Side-chain swaps in a minibinder against a bacterial N-acetyltransferase domain-containing protein

The binder covers two helices and their adjoining loops on a bacterial N-acetyltransferase domain-containing protein. Aromatic and aliphatic side chains make up much of this surface, with a few charged residues among them. All structures and effects described here come from computation, and none from experiment.

Target sequence: MKTNFTIRQAQQSDAVALKELFQNTVLVINRRDYSQAEVEDWASCGNNLSNIKERIETHYFVVAVNQQSQIVGFSSITPQGYLHSMFVHKDFQGEGIATMLLEEIERYAITAGITRITSEVSLTARPFFEKKGYVVEKEQKRKANQLSLTNFLMAKEVVFLEYYNKKVTD

Starting binder sequence: MSVFEEMLEIGLKKIGKNEKYRKIFRRHFKRFEKKIKGEKNLSEEEIRERAEFFIEQFLEFLER

Predicted complex (target, then binder):
Amino acid sequence: MKTNFTIRQAQQSDAVALKELFQNTVLVINRRDYSQAEVEDWASCGNNLSNIKERIETHYFVVAVNQQSQIVGFSSITPQGYLHSMFVHKDFQGEGIATMLLEEIERYAITAGITRITSEVSLTARPFFEKKGYVVEKEQKRKANQLSLTNFLMAKEVVFLEYYNKKVTD
Amino acid sequence: MSVFEEMLEIGLKKIGKNEKYRKIFRRHFKRFEKKIKGEKNLSEEEIRERAEFFIEQFLEFLER
Repeated sequence: MKTNFTIRQAQQSDAVALKELFQNTVLVINRRDYSQAEVEDWASCGNNLSNIKERIETHYFVVAVNQQSQIVGFSSITPQGYLHSMFVHKDFQGEGIATMLLEEIERYAITAGITRITSEVSLTARPFFEKKGYVVEKEQKRKANQLSLTNFLMAKEVVFLEYYNKKVTD
Repeated sequence: MSVFEEMLEIGLKKIGKNEKYRKIFRRHFKRFEKKIKGEKNLSEEEIRERAEFFIEQFLEFLER
């Protein structure tokens, strides 16, 4: 049911909903791979709404919405090709939302002349990004608020030919 | 002029004067050309048809 969701750019009025989505997803979903203390520390990074509001202004920042206009996922990328965020609402996992968001991010990257996307990817998200052609360049520990959490610096070369090839085979 | 040079010029004409998009198109068309040259037994007509589709899909991609 991939047609149940649409993609739009984020607006400043979305900031509280985005904070809540981020915090709830980290606390519930990322607990699979991080301790309770780690997810609590990570989620606390969302307490400062000014950071989310700034990214809405400075990144290409998109949200996925359902038919009730509820935000069910979001992602953002800098003009330089750094994919900062990828989160799907805890109650809407496994419905292709991350794929829709990533396809839109990659489309934007190509049209902006970005040739390589990089991202710091969680333990939980790593399999998704690997399936999408991202390669781990470095395992690292990064400080969230008070605690350091393991993540992976991953990268992908973005090429229009991959899009063309999908259209030919469809 | 090769069929690839012909089709590159057609794509660039359809994009027009936007130098950023022309540069992006040239980069991606070069990868397309390399792929097609690696395939055996394609006629010029078949190459032209594939390149036309490539151009159409690229233009749709720019439209957002």

The 64-residue binder meets the target mainly through its helices 2 and 3. Below, residues numbered up to 64 are the binder's, and those above 100 are the target's. Each design is made from the running best and compared with it, and its swaps are carried forward only where stated.

(1) Q57L replaces a helix 3 glutamine that rests against target K167. Predicted affinity rises sharply, and this design becomes the running best. The leucine retains K167 and also reaches F160, Y163 and Y164. A nonpolar side chain probably suits this aromatic cluster better than an amide, which is costly to remove from water.

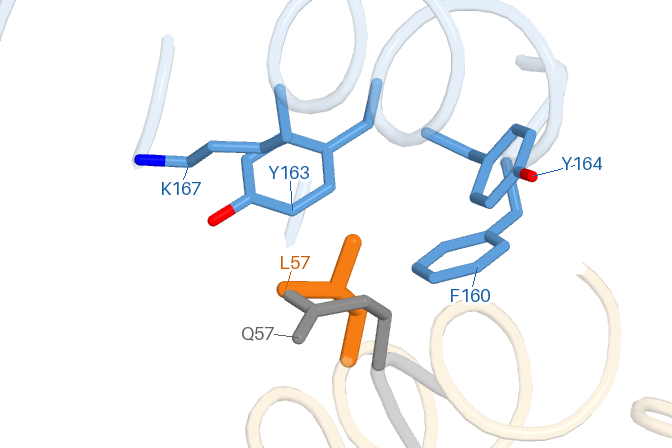
Q57L with target F160, Y163, Y164 and K167, showing the old side chain in gray, the new one in orange and target residues in blue. Only one of the repeated predictions is pictured each time, with dashes for its possible hydrogen bonds; a bond that most other predictions lack is treated as absent in the text.

(2) I24L + R64E alters a helix 2 isoleucine lying against target G113 and the terminal arginine, which touches the like-charged R107. The pair is predicted to weaken binding greatly. L24 shifts to T111, and the E64 backbone hydrogen-bonds to R107. Elsewhere, the R31–E157 salt bridge, the L62–T111 contact and the F61 backbone hydrogen bond to R107 disappear. Neither swap can be blamed alone.

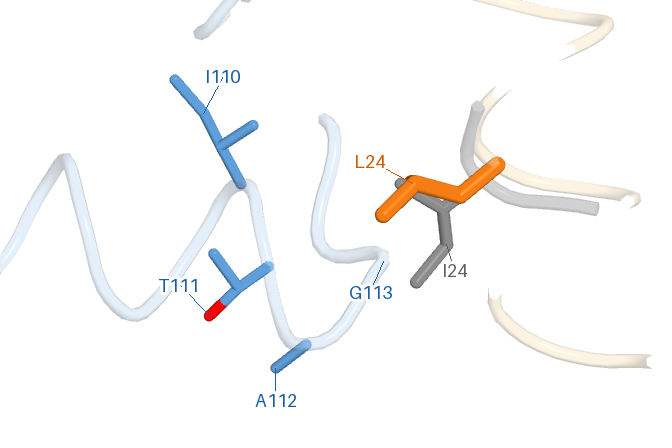
I24L beside target I110, T111, A112 and G113.

(3) H28E changes a helix 2 histidine that touches target I110, V159 and F160 and hydrogen-bonds to the F160 backbone. Predicted affinity is essentially unchanged. The glutamate bonds to the backbones of both F160 and L161, which may offset its reduced packing and the loss of the R31–E157 salt bridge.

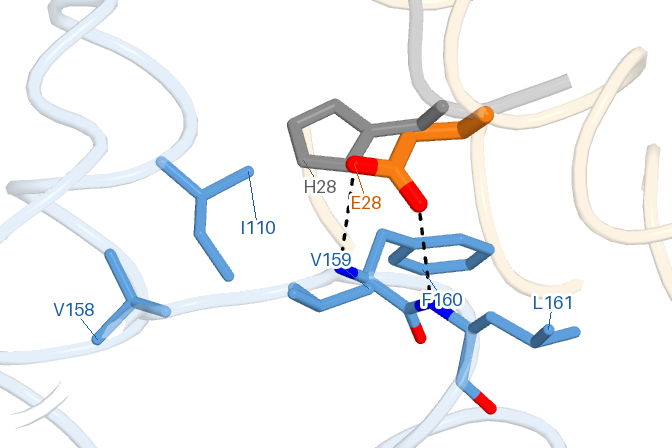
H28E with target I110, V158, V159, F160 and L161.

(4) I24V shortens the isoleucine next to target G113. The swap is predicted to be tolerated, with no clear gain. Valine only grazes I110, T111 and G113, suggesting that the extra carbon of isoleucine contributes little.

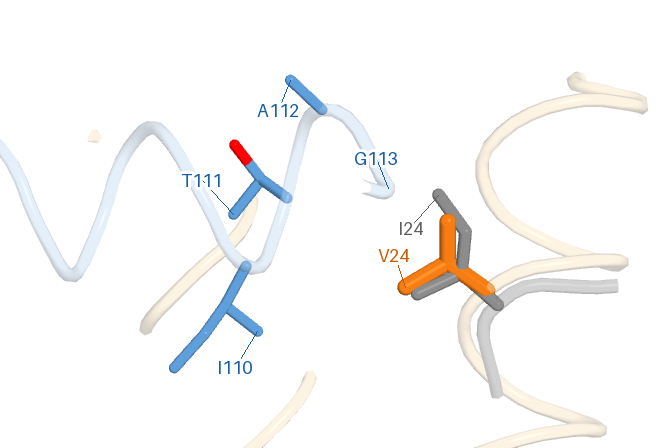
I24V beside target I110, T111, A112 and G113.

(5) F58M exchanges a helix 3 ring in contact with target F160 for a flexible chain. Predicted affinity is lower. Methionine still meets F160, but the backbone of binder F61 loses its hydrogen bond to R107. The rigid ring may hold this end of the helix in place more effectively.

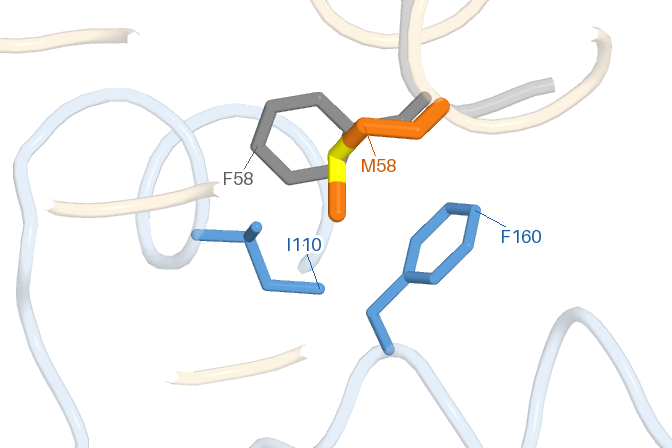
F58M near target I110 and F160.

(6) F61Y adds a hydroxyl to a helix 3 ring that contacts target R107, I110, F160 and Y163. The swap is predicted to be advantageous and joins Q57L in the running best. Tyrosine keeps the same partners and the backbone hydrogen bond to R107, so the contacts do not explain the gain.

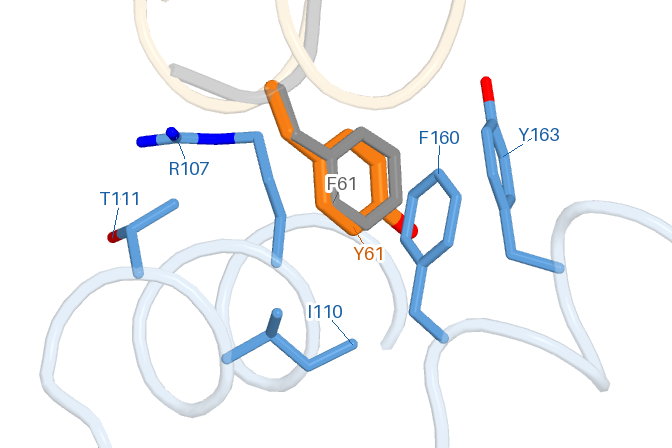
F61Y among target R107, I110, T111, F160 and Y163.

(7) R27L replaces a helix 2 arginine that lies against target T115. Predicted affinity falls steeply. Leucine scarcely reaches T115, and the R31–E157 salt bridge is lost, although binder H28 gains contact with I110. A shorter, nonpolar side chain seems poorly matched to this polar loop residue.

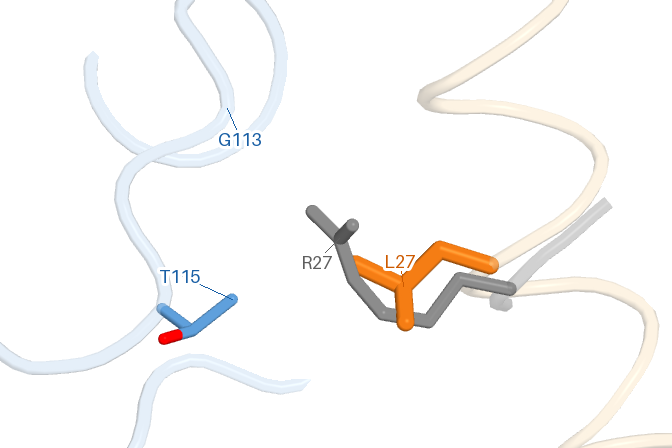
R27L with target G113 and T115.

(8) Y21H changes a helix 2 tyrosine that only brushes target T111. Predicted affinity stays about level. Histidine makes the same marginal contact, as might be expected of a position at the rim of the interface.

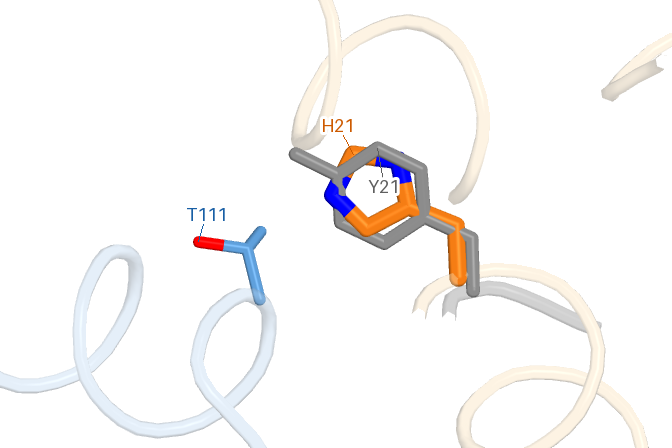
Y21H near target T111.

(9) R50M removes the charge from a helix 3 position in faint contact with target Y164. The swap is predicted to be highly damaging. Methionine lies against F160, L161 and Y164, but the binder now sits differently on the target. The new nonpolar contacts may come at the expense of a better overall fit.

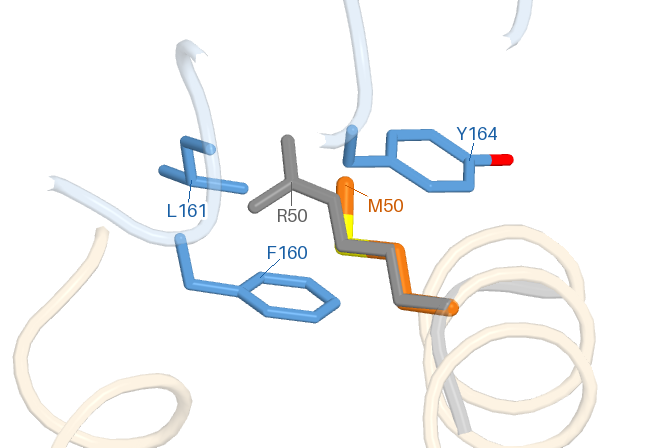
R50M with target F160, L161 and Y164, the previous binder superimposed on the new pose.

(10) H28E + Y61Q alters the histidine next to target V159 and F160, along with the tyrosine against R107, I110, F160 and Y163. Predicted affinity is much lower. E28 again bonds to the F160 and L161 backbones. Q61 hydrogen-bonds to Y163 but gives up I110 and the backbone bond to R107, while binder L57 loses F160. Since H28E alone is neutral in design 3, removal of the ring at 61 is the likelier cause.

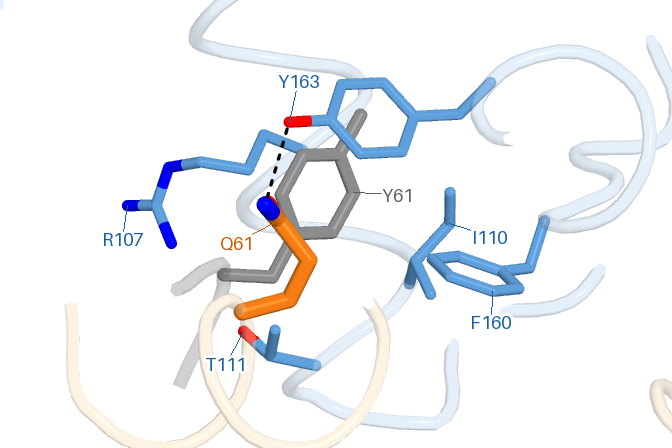
Y61Q among target R107, I110, T111, F160 and Y163.

(11) F54V shrinks a helix 3 side chain that touches target F160 and Y164. The swap is predicted to weaken binding severely. The binder can no longer be placed reliably, so no new contacts can be assigned. Valine is probably too small to span the two target rings, and it also favors helices less.

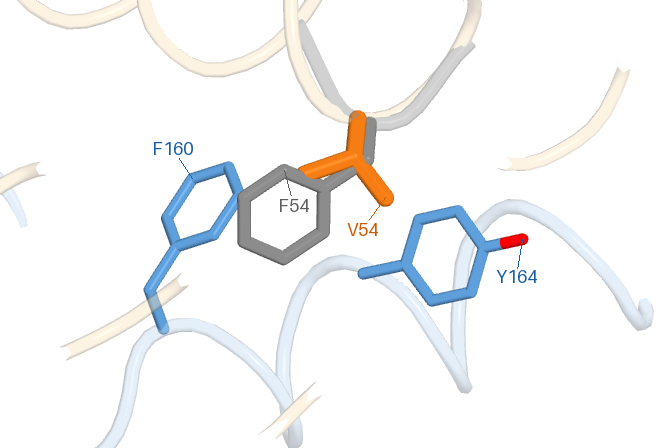
F54V with target F160 and Y164, the variant superimposed on the earlier pose.

(12) K23R + I24V changes two neighbors in helix 2, a lysine with no consistent target partner and the isoleucine beside G113. Predicted affinity hardly moves. R23 likewise finds no lasting partner, and V24 settles against I110. As in design 4, valine appears to be an adequate substitute.

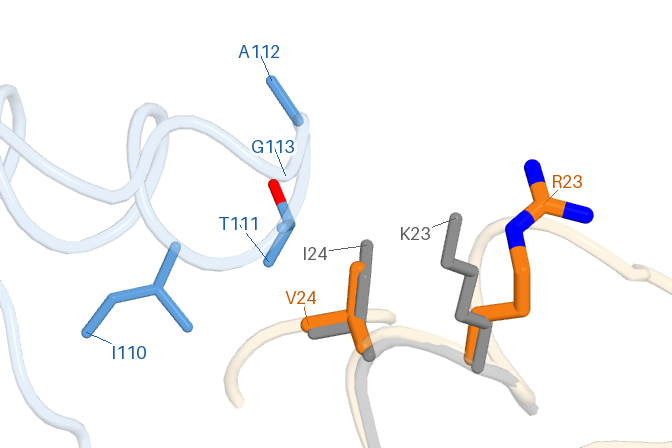
K23R + I24V with target I110, T111, A112 and G113.

(13) R64D reverses the charge of the terminal arginine, which in the running best touches target R107 and forms a salt bridge with E104. Predicted affinity falls. Aspartate loses the bridge and makes only glancing contact with R107. The reach of arginine and its pairing with E104 apparently outweigh any repulsion from R107.

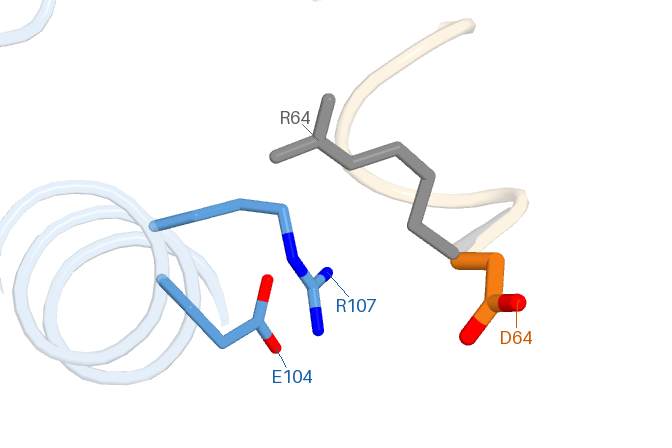
R64D with target E104 and R107.

(14) F53W + F54I alters adjacent helix 3 rings, the first against target Y164, K167 and V168, the second against F160 and Y164. Together the swaps are predicted to be very damaging, and the modelled placement of the binder becomes uncertain. The result resembles F54V, another beta-branched replacement, although the bulkier tryptophan may also contribute.

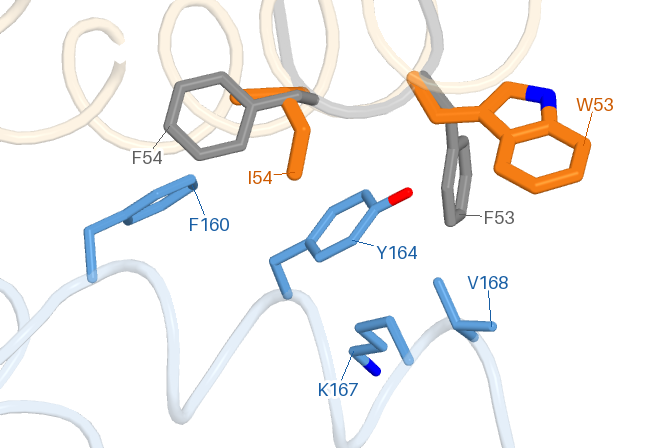
F53W + F54I with target F160, Y164, K167 and V168, the variant superimposed on the earlier pose.

(15) R27K keeps the positive charge of the arginine that meets target T115. The swap is predicted to weaken binding. Lysine, like leucine in design 7, only skims T115. Charge alone thus seems insufficient, and the length or flat guanidinium group of arginine may be what sustains the contact.

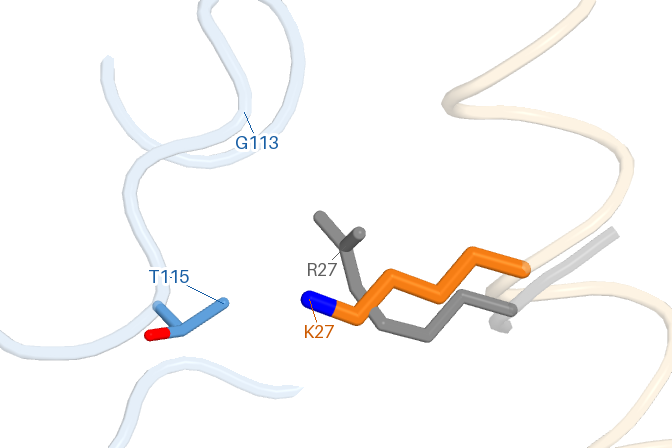
R27K with target G113 and T115.

(16) R31I + R50K replaces a helix 2 arginine that pairs with target E157 and touches V159, and the helix 3 arginine that grazes Y164. Predicted affinity is higher, and both swaps enter the running best. I31 rests on L161, and the K50 backbone hydrogen-bonds to Y164. Binder H28 gains I110, while K35 loses N165. The new contacts may more than repay the lost salt bridge, but the contributions of the two swaps cannot be separated.

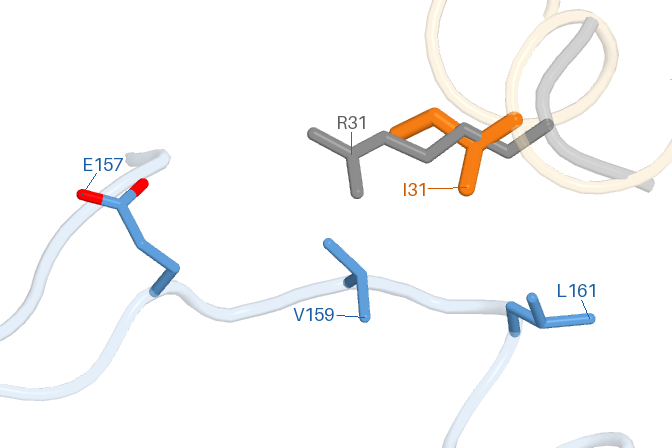
R31I with target E157, V159 and L161.

(17) L57V trims the leucine that contacts target F160, Y163, Y164 and K167. Predicted affinity falls by a wide margin. Valine no longer reaches Y164. The I24–I110 and L62–T111 contacts and the R64–E104 salt bridge also vanish, though R64 gains a hydrogen bond to Y163. With design 1, this suggests that position 57 needs both nonpolar character and sufficient reach.

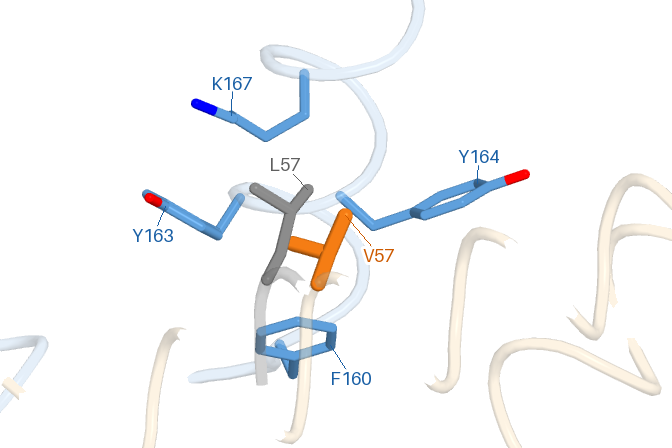
L57V with target F160, Y163, Y164 and K167.

(18) F32D + F53V changes a helix 2 ring against target L161 and Y164 and the helix 3 ring against Y164, K167 and V168. Predicted affinity is far lower, and no dependable arrangement of the complex emerges. Placing a charge beside L161 and stripping aromatic cover from Y164 are both plausible causes, but neither swap is tested alone.

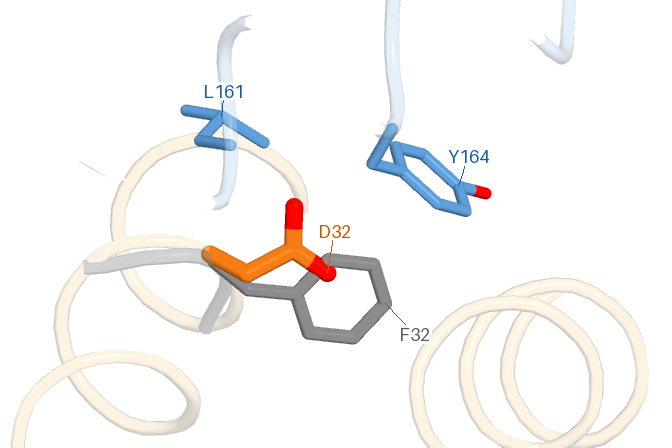
F32D with target L161 and Y164, the variant superimposed on the earlier pose.

The best design overall is design 16, which carries R31I + R50K + Q57L + F61Y. Its predicted affinity is far higher than that of the starting binder, and its interface is modelled with confidence.

Final binder sequence: MSVFEEMLEIGLKKIGKNEKYRKIFRRHFKIFEKKIKGEKNLSEEEIREKAEFFIELFLEYLER

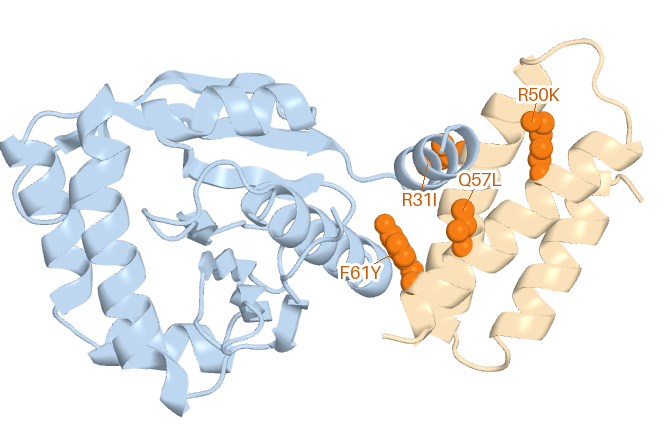
The final complex, with the target in pale blue, the binder in pale orange and the side chains that differ from the start as orange spheres.

The predictions favor a binder that covers target F160, L161, Y163 and Y164 with large nonpolar side chains. Helix 3 supplies most of them, with leucine at 57 giving the largest gain, phenylalanine preferred at 54 and 58, and tyrosine at 61. F32 and F53 also cover Y164 and seem worth retaining, although each is changed only alongside another residue. Isoleucine at 31 and lysine at 50 are favored as a pair.

Around this core, the predictions favor arginine at 27, against target T115, and at 64, within reach of E104. There is more latitude at 21, 23, 24 and 28, which accept histidine, arginine, valine and glutamate, respectively. The changes to avoid are smaller or beta-branched residues at 54 and 57, loss of the core aromatic rings, an acidic residue at 64, and methionine at 50, which adds nonpolar contacts but shifts the modelled binder.